# A minibinder against the YjdM C-terminal domain

The target is a bacterial protein, Protein YjdM C-terminal domain-containing protein.

Target sequence: MDTEEDDIIIKDAYGTVLANGDAVILVKDLKVKGSTVTLKKGTKIKNIRLTDDEAEIECNSDAVKGLVLRTEFVKKA

Starting binder sequence: SEEEEIEFLKRIVDRAFDAIDRAGLSEREADYYFSLVWAALKAINPRAYEEMKRRRAAYPPYGGEGAQQ

All structures and binding effects described here are computed predictions, not measurements.

## The binder strand and its flanking contacts

The first mutation, A58V, is predicted to weaken binding relative to the starting design. A58 lies in the binder's short strand, where its backbone hydrogen bonds to that of target V68 and its methyl group rests against target L30 and V32. With valine, the binder can no longer be placed reliably. The site is hydrophobic, but it may leave too little room for a larger side chain. The starting design remains the running best.

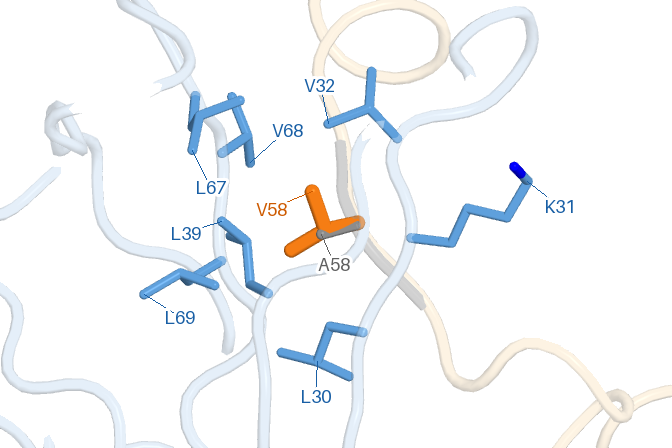
A58V is shown near target L30, V32 and V68, with the old side chain gray, the new one orange and target residues blue. These views use one predicted model apiece and draw its polar contacts as dashes; only those that persist from model to model count as bonds in the text.

The D21Y/A57D variant shows essentially unchanged predicted binding. In the strand, D57 keeps the backbone hydrogen bond to target K33 and adds a salt bridge to it, but sits near the like charge of target E56. The pose shifts, and position 21 in the first helix leaves target K65 to lie against K31 and hydrogen bond to the target backbone at V32, G34 and S35. Gains and losses may cancel, and neither mutation is kept.

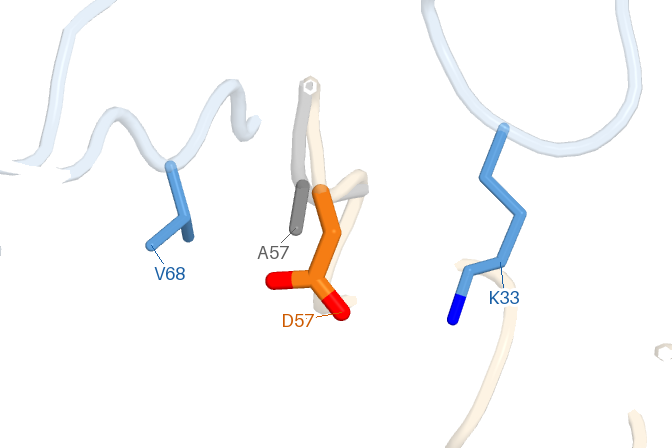
A57D is shown with target K33 and V68.

The P61D mutant should bind about as well as the running best. P61, in the loop after the binder strand, leans on target D29, which the aspartate only grazes. This contact alone seems to contribute little. Proline stays.

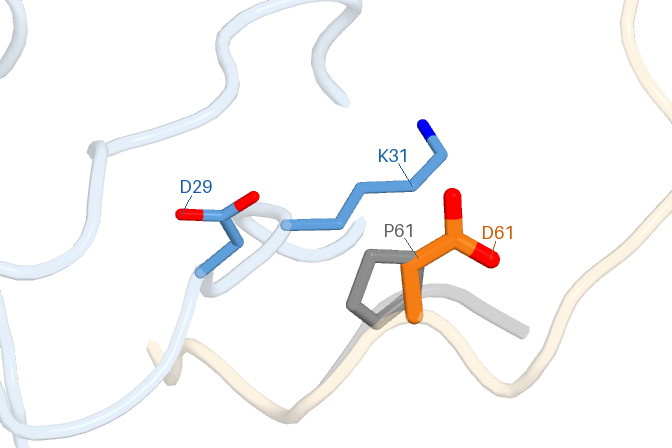
P61D is shown with target D29 and K31.

A57W makes the binder's predicted binding far worse. Alanine here makes a backbone hydrogen bond to target K33, whereas tryptophan yields no dependable model of the complex. The bulky indole may be hard to accommodate while the strand stays paired with the target, and it is not retained.

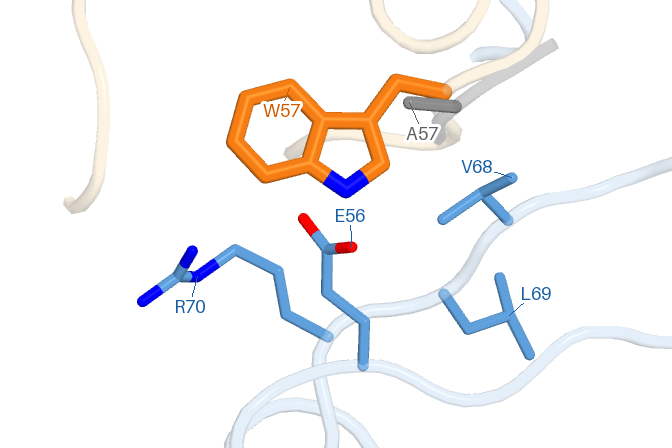
A57W is shown with target E56, V68, L69 and R70.

The E27L/D31H mutant looks like a large step backward in predicted binding. Both positions lie in the binder's second helix, where E27 brushes target K46 and N47, and D31 hydrogen bonds to target N47 and N60. Replacing both carboxylates leaves the binding mode uncertain. Lost hydrogen bonds or lost negative charge could be responsible, but the mutations cannot be judged separately. Both are dropped.

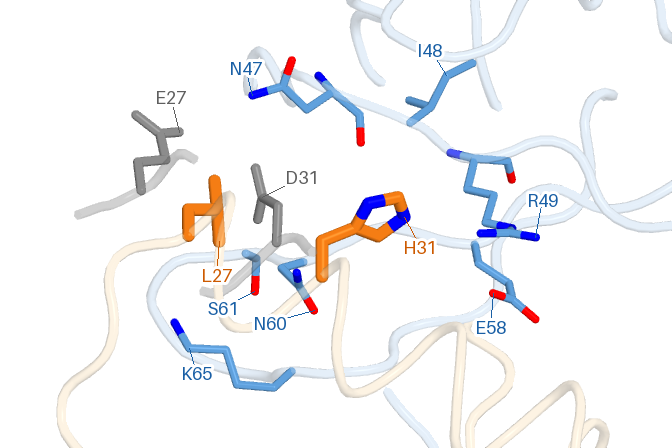
E27L/D31H is shown with target N47, R49, N60 and K65.

The expected effect of A58I is to weaken binding greatly. Alanine's fit against target L30 and V32, with its backbone bond to V68, gives way to a complex with no well-defined arrangement. Like valine, isoleucine branches next to the backbone, and its bulk plausibly holds the paired strands apart. Alanine stays.

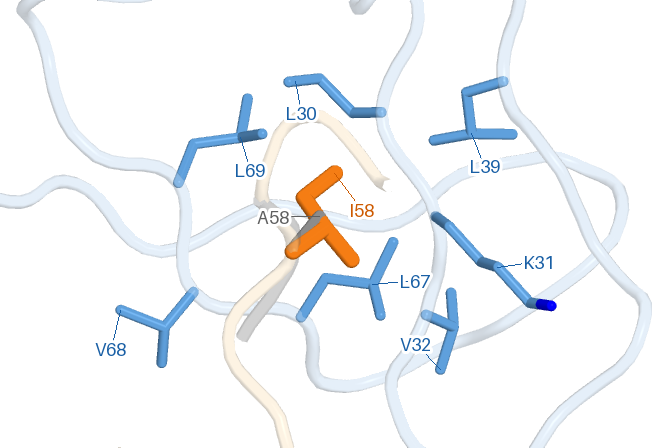
A58I is shown with target L30, V32, L39 and V68.

The R55Q/R56K variant shows better predicted binding and becomes the running best. Binder position 55, just before the strand, makes only glancing contact: with target K33 as arginine, and with V32 and K33 as glutamine. K56 preserves what R56 does, lying against target G66 and hydrogen bonding to the backbone of K65 and V68. Binder D31 loses its hydrogen bond to target N47. These contacts do not explain the gain, and neither mutation can be given sole credit.

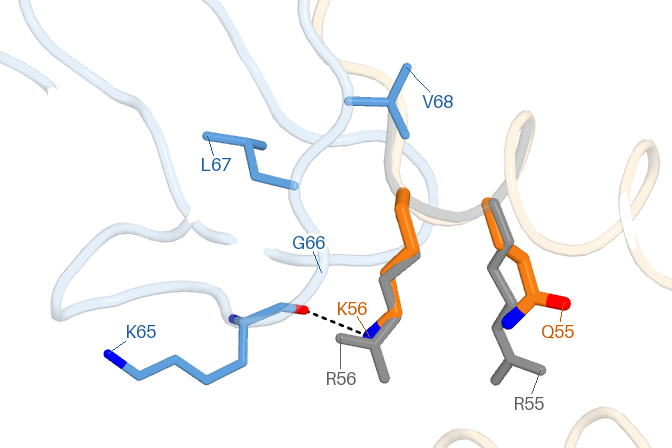
R55Q/R56K is shown with target K65, G66, L67 and V68.

## Backbone pairing and the adjoining loop

P61H is predicted to make this binder bind worse. Proline's contact with target D29 disappears, and histidine finds no lasting partner. The pose also shifts: the first helix gains contacts with target K31, K33 and G34, while helical contacts with target N60 and K65 are lost. Since aspartate is tolerated here with little contact, the cost may come from histidine's bulk or the wider rearrangement. P61 is kept.

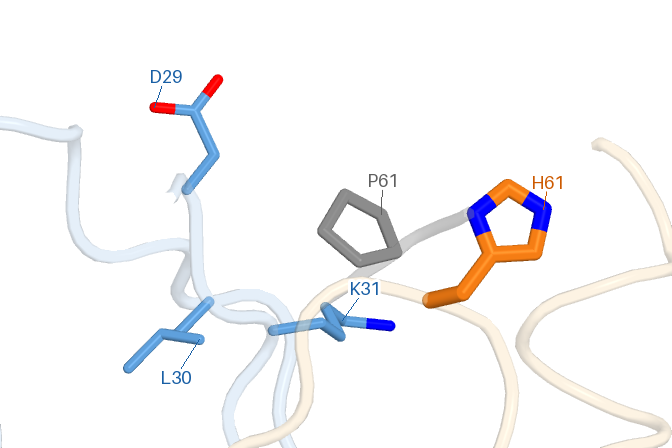
P61H is shown with target D29, L30 and K31.

A58V, now on the R55Q/R56K background, looks like a major setback for predicted binding. Where alanine nestles against target L30 and V32 and pairs with V68, valine again gives no trustworthy placement. The same direction of effect on two backgrounds supports a size limit, and the running best is unchanged.

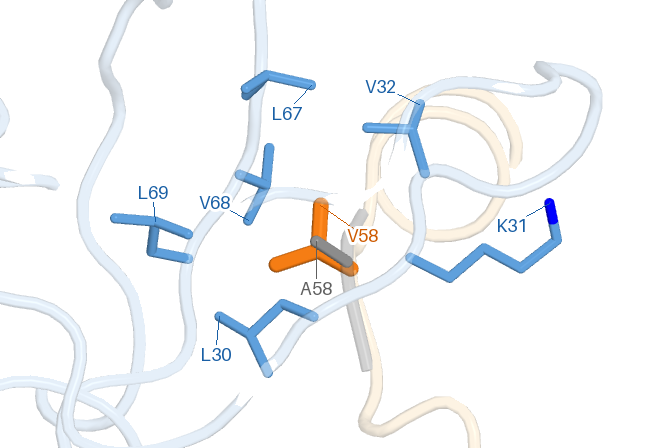
A58V is shown with target L30, V32, L67 and V68.

A57P is predicted to strengthen binding and joins R55Q/R56K in the running best. The backbone hydrogen bond to target K33 survives, since proline lacks an amide hydrogen but can still accept a bond through its carbonyl. The pose shifts, so that binder D14 forms a salt bridge with target K33 and binder F17 settles against target K33 and G34. Binder D21 and F34 leave target K65, and F34 also leaves target N60.

The ring may hold the strand in a shape suited to pairing. A similar movement accompanies P61H, so the new pose alone is unlikely to account for the gain.

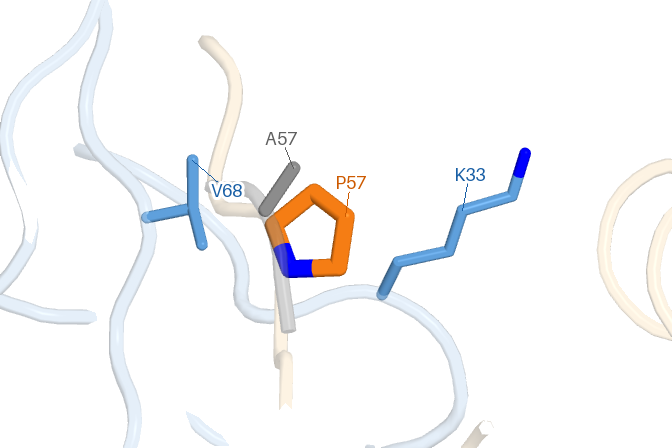
A57P is shown with target K33 and V68.

The P57I variant shows much poorer predicted binding. Isoleucine keeps the backbone bond to target K33 and adds contacts with target V68 and R70. However, the helices return toward target N60, K65 and G66, and binder D14 and F17 lose their hold around target K33. Extra local packing apparently cannot replace proline's restraint on the backbone, so P57 remains.

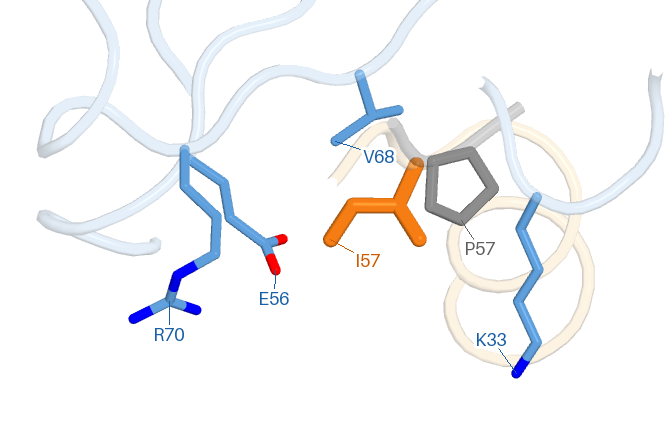
P57I is shown with target K33, E56, V68 and R70.

The P60N mutant should bind less tightly than the running best. In the loop beyond the strand, P60 sits against target L30 and F73, whereas asparagine reaches only F73. Binder Y59 gains contact with target K31 but leaves R70, and binder A58 and P61 lose touch with target V32 and D29, respectively. The rigid, nonpolar ring probably both suits this hydrophobic patch and positions its neighbours. It is retained.

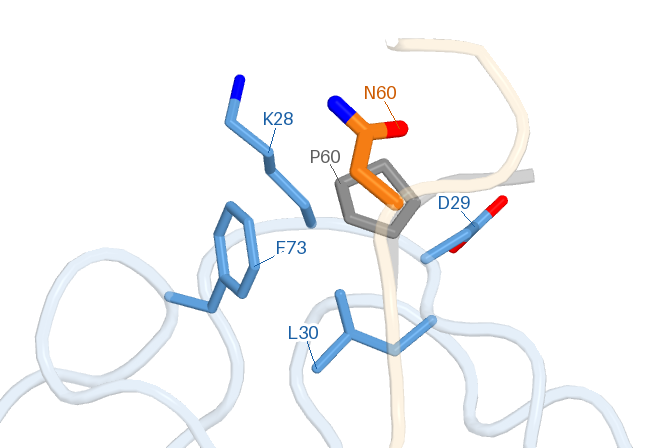
P60N is shown with target K28, D29, L30 and F73.

## The second helix and the strand's side chains

F34T makes the modelled binding far worse. In the running best, this phenylalanine on the second helix covers target loop residues G34, S35 and T36. Threonine instead touches and hydrogen bonds to target N60, while binder F17 and D18 lose their contacts with target K33. A small polar group seems a poor substitute for a broad ring laid along the loop, and the mutation is discarded.

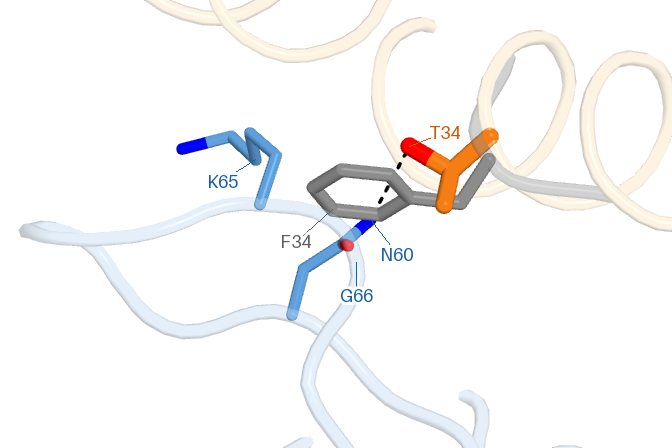
F34T is shown with target N60, K65 and G66, with the old binder superimposed on the new pose.

The K56Y/A58M mutant looks like a large loss in predicted affinity. Binder K56 now lies against target V32 and V64 and hydrogen bonds to the target backbone at K65, G66 and V68, while A58 touches V32 and pairs with V68. The double mutant has no reliably modelled pose. Crowding by methionine would agree with the other results at position 58, but losing the lysine could matter too. Neither mutation is carried forward.

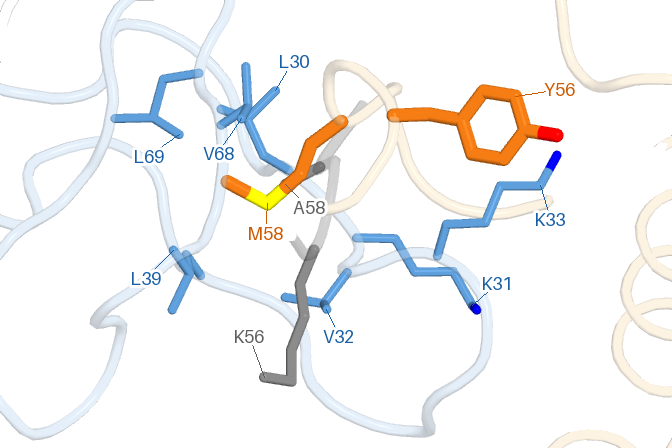
K56Y/A58M is shown with target L30, V32, K33 and V68.

Q55R is predicted to strengthen binding greatly, giving a new running best. Glutamine touches target V68 and hydrogen bonds to target E58. Arginine keeps the V68 contact and trades the hydrogen bond for a salt bridge with target E56, a likely source of the gain. This restores the starting residue, which originally only skims target K33. The value of a side chain evidently depends on the pose, so a position can be worth revisiting after its neighbours change.

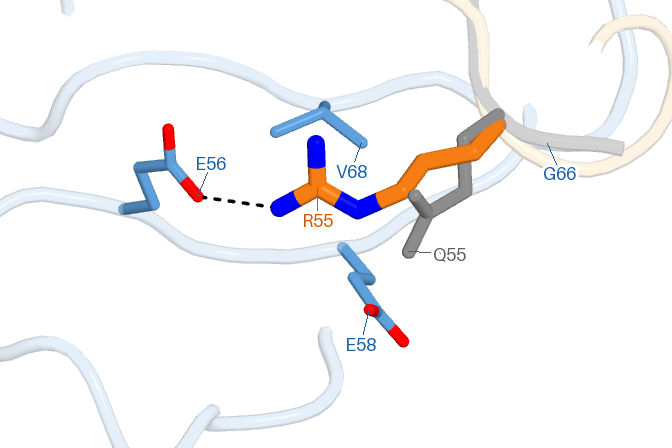
Q55R is shown with target E56, E58, G66 and V68.

The F34Y/A58L variant shows far poorer computed binding. Binder Y34 keeps the contacts with target G34, S35 and T36 and adds a hydrogen bond to target K31. L58 keeps alanine's contacts and reaches further, to target L39, L67 and L69. Nearby, binder Y59 exchanges target R70 for K33, and binder P60 gains target K28.

The richer contacts do not explain the loss. Strain from the leucine would fit the pattern at position 58, although the tyrosine cannot be excluded as a cause. Both are set aside.

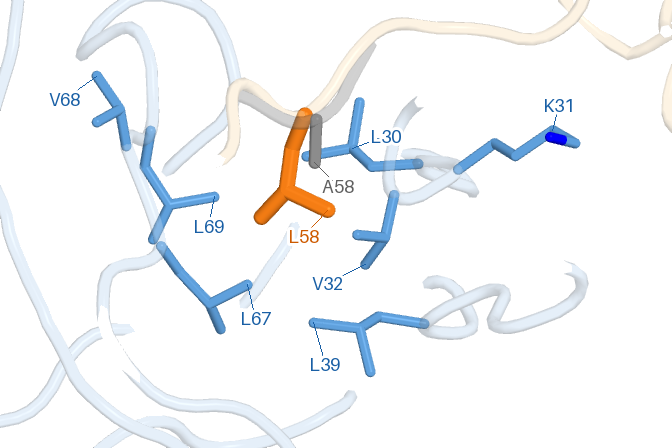
A58L is shown with target L30, V32, L39, L67 and L69.

The F34I mutant should bind less strongly than the running best. Isoleucine still meets target G34 and S35 but no longer reaches T36, while binder W38 gains contact with target G34. Taken with the threonine result, this suggests that a nonpolar side chain preserves part of the interaction, but that the longer, flat ring covers the loop better. Phenylalanine stays.

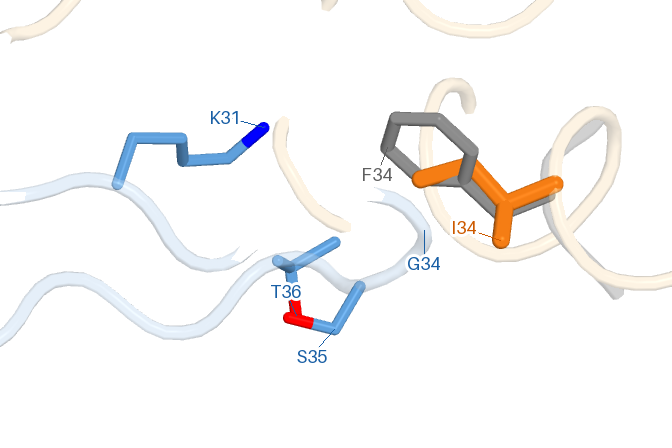
F34I is shown with target K31, G34, S35 and T36.

## The interface as a whole

The best design overall is the one obtained with Q55R. Because that mutation is a reversion, the design differs from the start only by R56K/A57P. It is predicted to bind far better than the starting design, and its interface is modelled with confidence.

Final binder sequence: SEEEEIEFLKRIVDRAFDAIDRAGLSEREADYYFSLVWAALKAINPRAYEEMKRRKPAYPPYGGEGAQQ

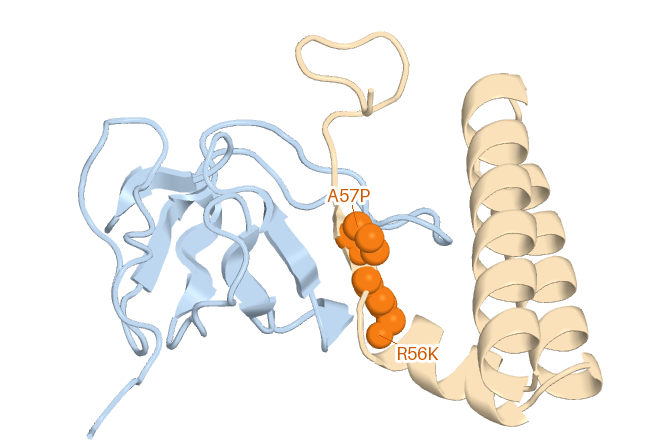
The final complex is shown with the target pale blue, the binder pale orange and the R56K/A57P side chains as orange spheres.

The predictions favor a short binder segment whose backbone pairs with target G66 and V68 on one side and target K31 and K33 on the other. Along the binder, they favor arginine at 55 to meet target E56, proline at 57, probably for its backbone restraint, and a small alanine at 58 against target L30 and V32. Lysine at 56 fits beside target V32 and V64, though it is never tested alone. Binder Y59 continues the backbone pairing, and proline is preferred at 60, over target L30 and F73. Position 61 accepts aspartate but fares worse with histidine.

On the helices, the favored arrangement lays an aromatic ring at binder position 34 across target G34 to T36. Binder F17 lies beside target K33 and G34, and the acidic binder residues D14, D18 and D21 face target K33 and K31, although their individual contributions are not isolated.

The predictions argue against enlarging position 58, placing bulky hydrophobic groups at 57, exchanging the rings at 34 and 60 for smaller or polar side chains, and introducing E27L and D31H together. Added contacts appear to be worth little to this target if they disturb the seating of the strand.